A binder for this site on bacterial small ribosomal subunit protein uS15 faces a mixed chemical problem. The helices and loops here place acidic, basic and amide side chains right beside aromatic and aliphatic ones. Covering the greasy parts means taking water away from their polar neighbours, which then need new partners.

The target sequence is: MPITKEEKQNYVEQFGKDANDSGAPEVQVAILTHRIRELTNHVKDHKKDHHTRRGLVQLVSKRKKMLKYIMRTNAESYVNLVKELSIRG

The starting binder is a 123-residue nanobody: EVQLVESGGGLVQAGGSLRLFCAASGFTLDLLRMAWLRQAPGKRREWVATIRSNGDAEYADSVKDRFTISRDNAKNTVSLQMNSLKPEDTAIYFCARQLRYFYGFEPPNFKYWGQGTQVTVSS

Predicted complex (target, then binder):
């Protein structure tokens, strides 16, 4: 269930500085959020899939680290991004 | 194949209501800011409404309190409920993905994939 090239490009175009800003931390947060939502929906239907649950925890931790970086380096971007993606906490 | 397909347009009398639908295939709408724009004959495309991933919406002043944009991420759709329609609302309506979420609502900041759906409001 990998994120497609088209989906990645949509996130680059919406969350990056331009259409080529694929390495932007805001883009990486969007990609992680896509994967987190997919895995969250999966574990709702497959509660005994402990490998997927462990992977989900790792993605949430990685996204938290990226958000900390954005907060430190560009607080305005952090605020806009968490509001746009509905990220809590 | 990546597609946005608009539907629900038609002919309606002034004061009437119409609901437009936008279905996406080949990608997930879930985290994307989505919008409706419209183009009347001989006029520039203009922004109508935007809906954020979280469901928060913004509207052009000309449609405020009459139109409601909504999304159904599970069905991968966006819709536009249009009430109290006026002849001035006559246009082709386009579903679009917003590009830079921190820029304004000028037409170049949207990407269009569908053919649009015609809405005609008679007096």
């Amino acid at each position: 269930m990998p994120i497609t090239k088209e989906e990645k490009q949509n996130y680059v175009e919406q969350f990056g500085k331009d259409a080529n800003d694929s390495g932007a931390p805001e883009v990486q947060v969007a990609i992680l959020t896509h994967r987190i939502r997919e895995l969250t929906n999966h574990v709702k239907d497959h509660k005994k899939d402990h490998h997927t649950r462990r992977g989900l925890v790792q993605l949430v931790s990685k996204r938290k680290k990226m958000l900390k970086y954005i907060m430190r380096t560009n607080a305005e971007s952090y605020v806009n991004l968490v509001k746009e993606l509905s990220i809590r906490g | 194949e990546v597609q946005l397909v608009e539907s629900g347009g038609g002919l309606v009398q002034a004061g009437g209501s119409l609901r437009l639908f936008c279905a996406a295939s080949g990608f997930t709408l879930d985290l994307l800011r989505m919008a409706w724009l419209r183009q009347a004959p001989g006029k520039r495309r203009e922004w109508v409404a935007t809906i954020r991933s979280n469901g928060d919406a913004e509207y052009a002043d000309s449609v405020k309190d009459r139109f409601t944009i909504s999304r159904d991420n599970a069905k991968n759709t966006v819709s536009l409920q249009m009430n109290s329609l006026k002849p001035e609302d006559t246009a082709i309506y386009f579903c679009a993905r917003q590009l830079r979420y921190f820029y304004g609502f000028e037409p170049p900041n949207f990407k269009y994939w569908g053919q649009g759906t015609q809405v005609t409001v008679s007096s």

Every structure and outcome here is computed, and none is measured at the bench. Each mutant is built on the running best and ranked against it. Residues are numbered sequentially along each chain, not by an antibody scheme.

## F27Y

The binder's Phe27, in CDR1, only grazes target Glu7 and Asn10. Does F27Y improve or worsen predicted binding? Neither; it looks neutral. The tyrosine rests against target Glu7, but its extra hydroxyl seems to add little at this lightly engaged position. The starting design remains the running best.

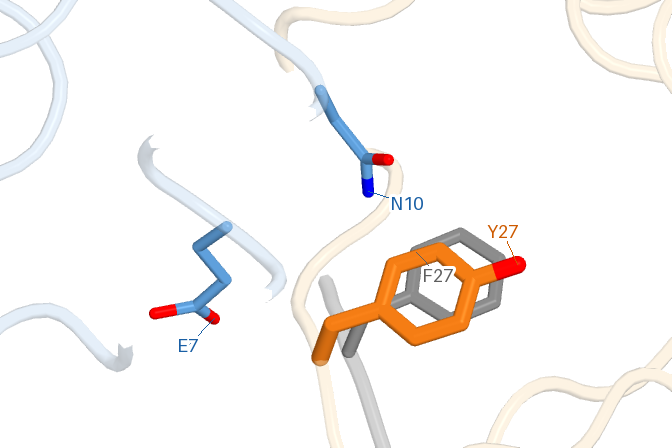
F27Y beside target Glu7 and Asn10, with the old side chain in gray, the new one in orange and target residues in blue. The close-ups each come from a single predicted structure, whose polar contacts are dashed; the text goes by what most predictions agree on, which may be fewer bonds.

## R52S and Y103G

Binder Arg52, in CDR2, sits near the likewise positive target Lys83, while Tyr103 in CDR3 has no stable contact. Would R52S with Y103G count as affinity-maturing? Yes, predicted affinity improves, and this mutant becomes the running best.

The serine just brushes target Glu84, and the glycine stays unengaged. Relief of charge repulsion is a plausible reason, though the swaps arrive together and neither can claim the credit.

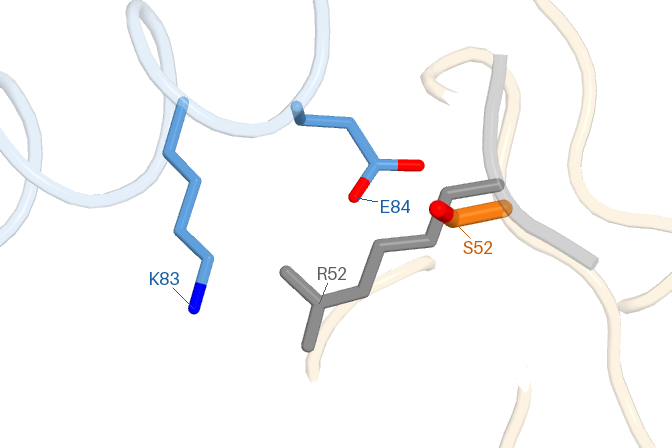
R52S with target Lys83 and Glu84.

## L31Y and D56W

Leu31 of CDR1 nestles among target Tyr11, Thr33, His34, Arg37 and Leu85, and Asp56 of CDR2 skims target Lys83. Gain, loss or no change from L31Y plus D56W? A large predicted loss. No reliable pose emerges, so there are no new contacts to read. Tyrosine may be too big for the leucine's niche, but the tryptophan could also be responsible.

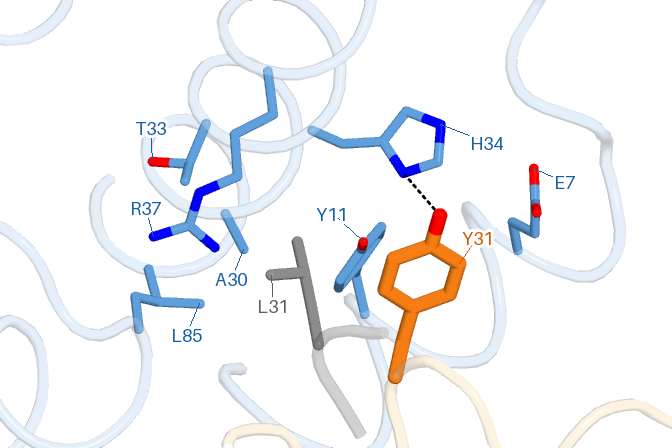
L31Y among target Glu7, Tyr11, Ala30, Thr33, His34, Arg37 and Leu85.

## R97G

Arg97 of CDR3 lies against target Asn10 and forms a salt bridge with target Glu13. Is the R97G mutant expected to bind more or less tightly than the running best? Far less tightly, and its placement becomes uncertain. Glycine removes both the charge and the packing surface, and may also loosen the base of the loop.

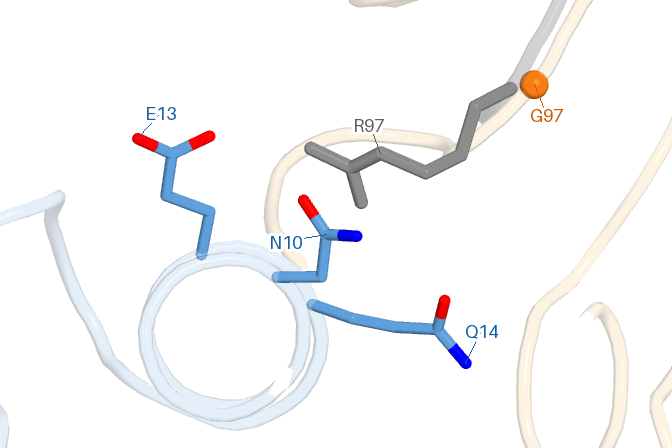
R97G with target Asn10, Glu13 and Gln14.

## L32Q

Leu32 of CDR1 presses against target Asn10 and Tyr11. What's the verdict on L32Q? Unfavourable, with much weaker predicted binding and no dependable pose. A polar amide is probably costly to bury where leucine's hydrocarbon meets the target's tyrosine.

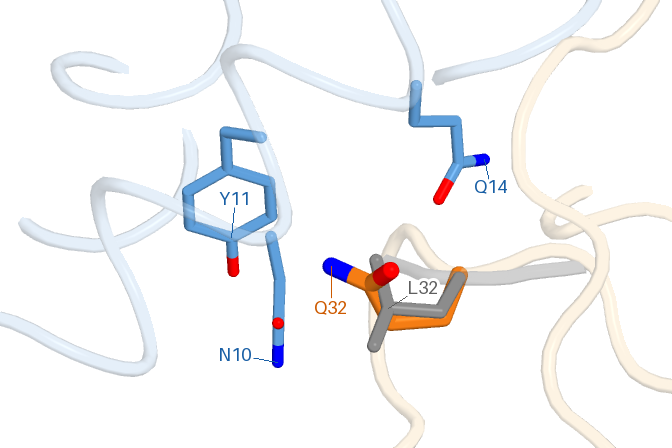
L32Q with target Asn10, Tyr11 and Gln14.

## D30E

Asp30 of CDR1 makes a salt bridge with target Arg37. How does predicted affinity change with D30E? It rises, and the swap joins the running best.

Glutamate keeps the bridge, while binder Thr28 gains a hydrogen bond to target Glu7 and binder Leu32 now reaches target Gln14. The extra methylene may let the charges pair while the rest of the loop settles more comfortably.

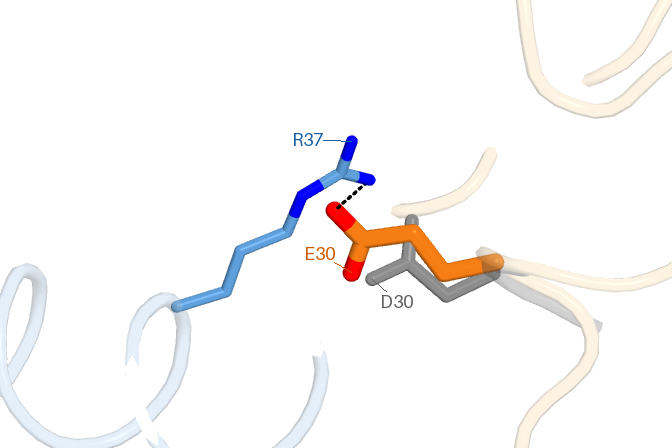
D30E with target Arg37.

## L99I

Leu99 of CDR3 leans on target Glu13 and shares a backbone-to-backbone hydrogen bond with target Gln14. Does L99I help or hurt modelled binding? Neither, so the leucine stays. Isoleucine keeps the backbone bond and gives up the packing, which suggests that this side-chain contact is worth little.

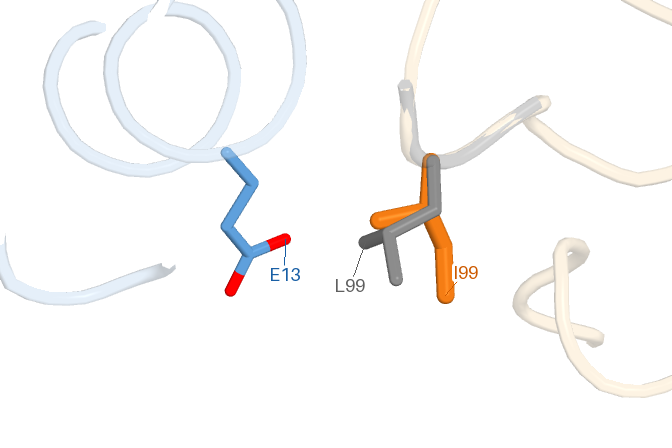
L99I with target Glu13.

## L99N

L99N puts a polar amide in place of the same binder leucine, next to target Glu13 and Gln14. Would this mature affinity? No, predicted affinity stays flat, and the swap is not kept.

Asparagine hardly reaches target Glu13 and loses the backbone bond, while new hydrogen bonds appear from binder Leu31 and Ser53. The position seems tolerant, perhaps because nearby contacts can adjust.

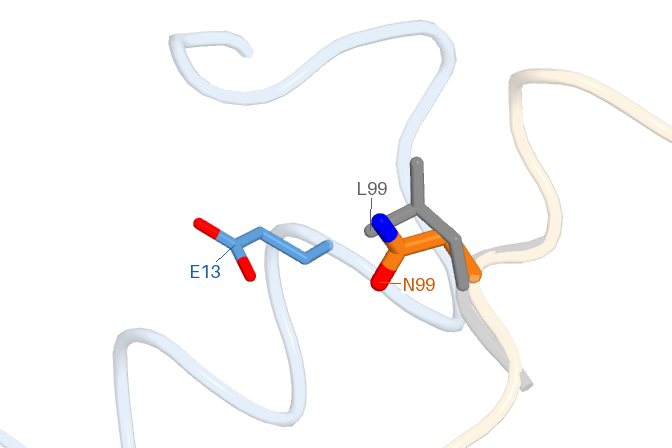
L99N with target Glu13.

## R33K and Y101Q

Arg33 of CDR1 packs and pairs its charge with target Glu84, and Tyr101 of CDR3 lies across target Gln14, Phe15, Asn80 and Glu84. Both also hydrogen-bond to target Gln14 through their backbones. Do R33K and Y101Q bring a gain, a loss or no change? A predicted loss.

Lysine keeps the backbone bond but, despite its charge, misses the salt bridge. Glutamine touches only target Glu84. Either change could explain the decline.

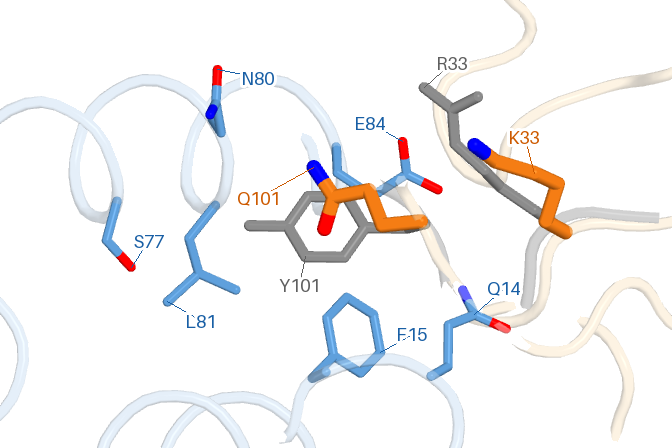
Y101Q and R33K with target Gln14, Phe15, Ser77, Asn80, Leu81 and Glu84.

## S53M and K111Y

Ser53 of CDR2 is in faint contact with target Arg37, Glu84 and Leu85, while Lys111 of CDR3 forms a salt bridge with target Glu13. With S53M and K111Y, is binding more or less avid? Far less avid, by prediction.

Methionine settles against target Phe15, Glu84 and Leu85, but binder Leu31 loses its hold on that leucine, and the tyrosine finds no lasting partner. Crowding, the missing salt bridge or both may be at fault.

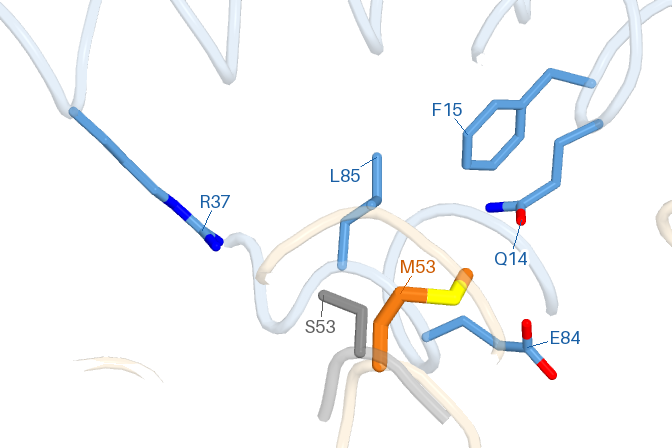
S53M with target Gln14, Phe15, Arg37, Glu84 and Leu85.

## L32W and L99K

Binder Leu32 sits against target Asn10, Tyr11 and Gln14, and binder Leu99 meets target Glu13 and Gln14. What's the verdict on L32W with L99K? Strongly unfavourable for predicted binding, with no trustworthy pose. Since binder position 99 accepts other swaps, the bulky tryptophan is the likelier cause, although the lysine is not tested alone.

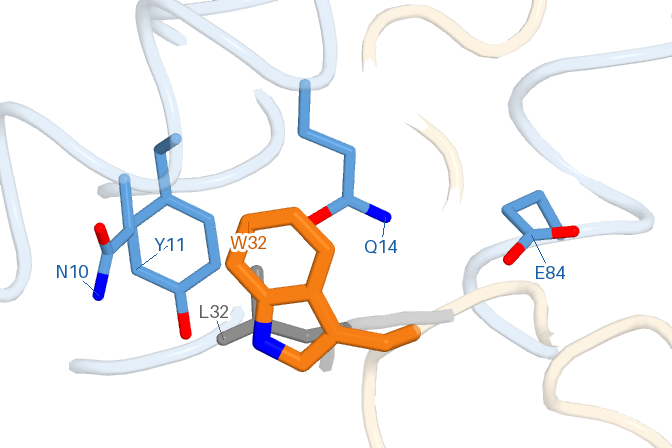
L32W with target Asn10, Tyr11, Gln14 and Glu84.

## L31W and S53R

Binder Leu31 occupies its niche by target Tyr11, Thr33, His34, Arg37 and Leu85, and binder Ser53 skirts target Arg37, Glu84 and Leu85. What happens to predicted affinity with L31W and S53R? It falls steeply, and the binder cannot be placed with confidence. Both swaps add bulk to the same corner, and the arginine might also repel target Arg37.

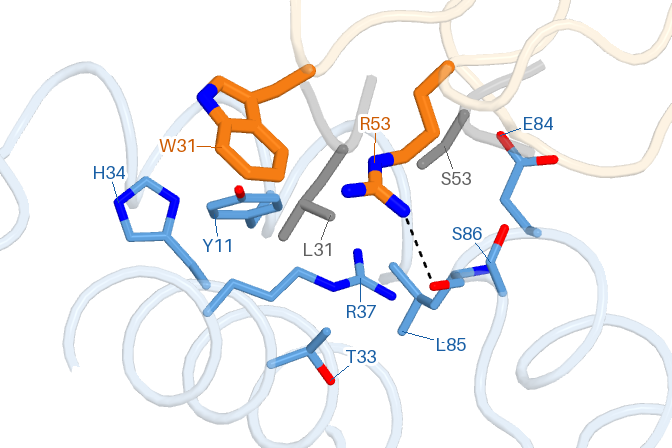
L31W and S53R with target Tyr11, Thr33, His34, Arg37, Glu84, Leu85 and Ser86.

## R33Q

Binder Arg33 holds target Glu84 by its side chain and target Gln14 by its backbone. Does R33Q improve or worsen computed binding? It worsens it. The backbone bond survives, but the salt bridge and the packing against the glutamate are gone. A shorter, neutral side chain is apparently a poor partner for that acid.

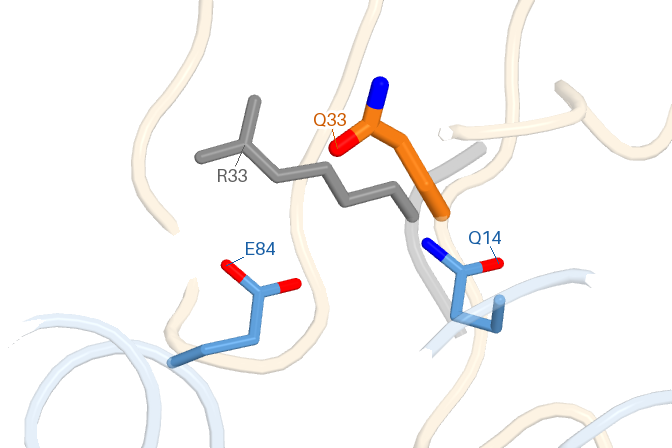
R33Q with target Gln14 and Glu84.

## Y101S

Binder Tyr101 spans target Gln14, Phe15, Asn80 and Glu84. Would Y101S be an affinity-maturing swap? No, it erodes predicted affinity. Serine makes no lasting contact, and even the backbone bond to target Gln14 disappears. The broad ring probably both covers this patch and holds its own backbone in place.

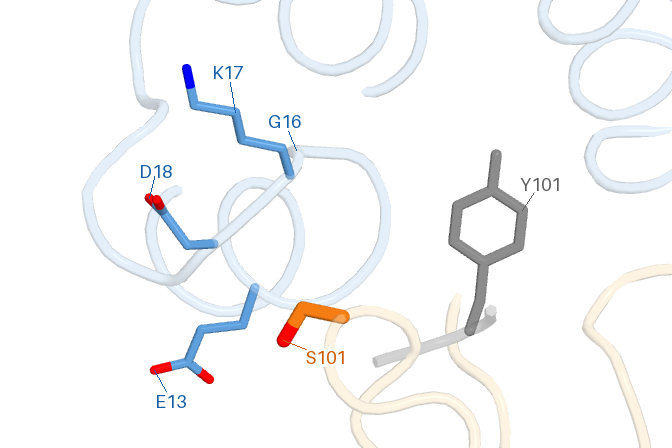
Y101S, with the old binder overlaid on the new pose, near target Glu13, Gly16, Lys17 and Asp18.

## R33P

R33P replaces the binder arginine that engages target Gln14 and Glu84 with a rigid ring. Gain, loss or no change? A loss in predicted binding. Proline touches target Gln14, but has no backbone NH to donate and no charge to offer. Every replacement tried here loses the bridge to target Glu84, making that the likely common cause.

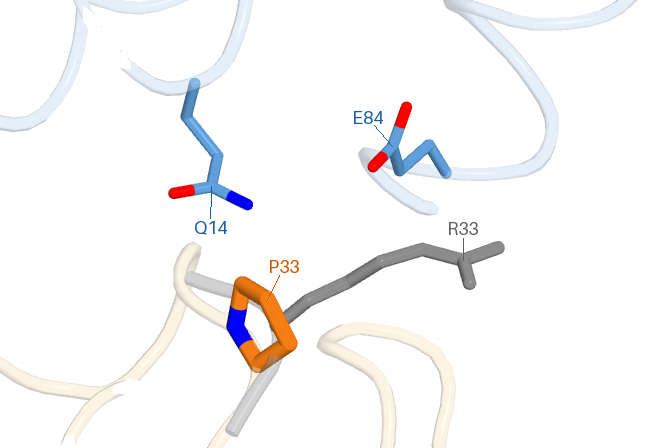
R33P with target Gln14 and Glu84.

## S53N

Binder Ser53 only just reaches target Arg37, Glu84 and Leu85. Should the S53N mutant bind more or less tightly than the running best? Far less tightly, in the prediction.

Yet asparagine hydrogen-bonds to target Arg37 and Ser86 and rests on target Glu84 and Leu85, while binder Leu99 slips off target Glu13. These contacts do not explain so large a drop. There may simply be too little room for a bigger residue.

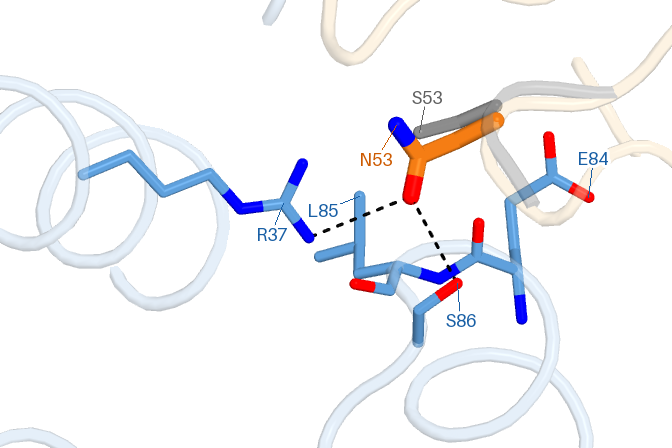
S53N with target Arg37, Glu84, Leu85 and Ser86.

## L32I

Binder Leu32 fits against target Asn10, Tyr11 and Gln14. How does its isomer fare in L32I? Unfavourably, with weaker predicted binding. Isoleucine retains only target Tyr11. The setback is milder than with glutamine, suggesting that a hydrophobic side chain helps but that its branching matters too.

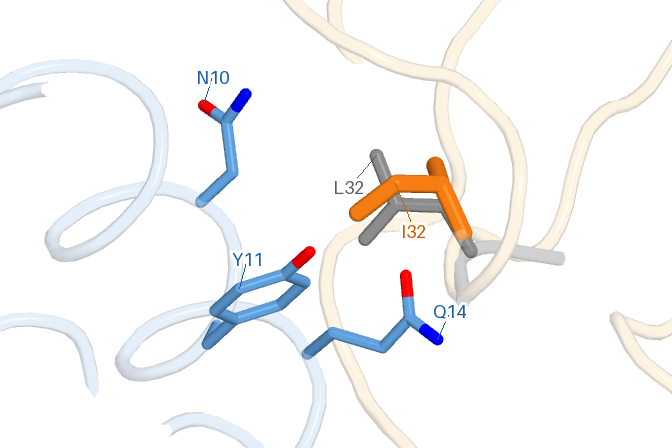
L32I with target Asn10, Tyr11 and Gln14.

## N54Q

Asn54 of CDR2 hydrogen-bonds to the backbone of target Lys83 and Glu84 and lies against the latter. Which way does predicted affinity move with N54Q? It falls. Glutamine bonds to the backbone of target Glu84 and to target Ser86, letting go of target Lys83. The longer side chain seems to overshoot the spot that suits asparagine.

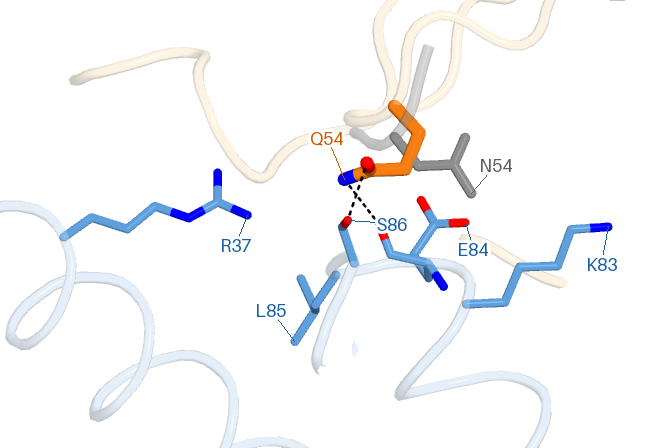
N54Q with target Arg37, Lys83, Glu84, Leu85 and Ser86.

## E58Y

Glu58 of CDR2 has no consistent contact with the target. Does E58Y improve or worsen predicted binding? It improves it, and this mutant becomes the running best.

The tyrosine is no more engaged than the glutamate, although binder Arg33 gains packing with target Gln14, and binder Arg100 with target Glu13 and Lys17. Direct contact does not explain the gain. Removing a negative charge might help the binder sit on this glutamate-rich site.

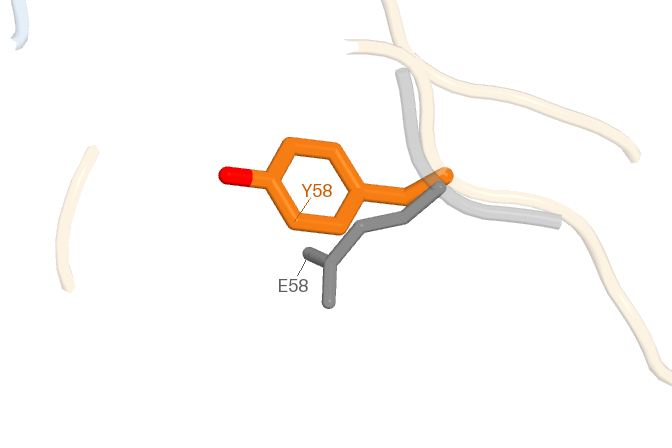
E58Y, with no target residue near enough to draw.

## What the predictions favor

The best design overall carries D30E, R52S, E58Y and Y103G. It ranks far above the start and has a confidently predicted interface.

Its sequence is: EVQLVESGGGLVQAGGSLRLFCAASGFTLELLRMAWLRQAPGKRREWVATISSNGDAYYADSVKDRFTISRDNAKNTVSLQMNSLKPEDTAIYFCARQLRYFGGFEPPNFKYWGQGTQVTVSS

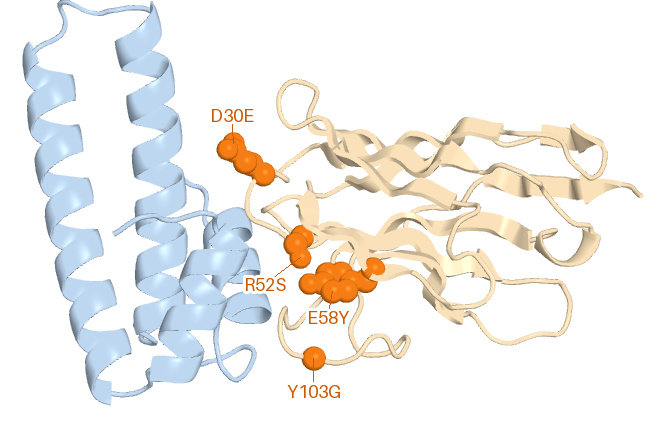
The whole final complex, with the target in pale blue, the binder in pale orange and side chains that differ from the start as orange spheres.

In CDR1, the predictions favor closely fitted leucines flanked by charges. Binder Leu32 beats both a polar replacement and its own isomer against target Tyr11. Binder Leu31 fills the adjoining niche, where aromatics fare badly, though only paired swaps test this. On either side, binder Glu30 pairs with target Arg37 and binder Arg33 with target Glu84.

In CDR3, they favor Arg97 opposite target Glu13 and the ring of Tyr101 across target Gln14 and Phe15. Binder Lys111 also pairs with that glutamate, though its own worth is not isolated. In CDR2, they favor a small Ser53 and the short amide of Asn54 against the target's backbone. The best design also avoids a positive charge beside target Lys83, which pairs with binder Asp56, and does better with tyrosine than glutamate at binder position 58.

Binder positions 27 and 99 leave some freedom. Elsewhere, the predictions argue against breaking salt bridges, trimming the ring at binder position 101, or adding bulk at binder positions 31, 32 and 53, even when the larger residue makes new contacts.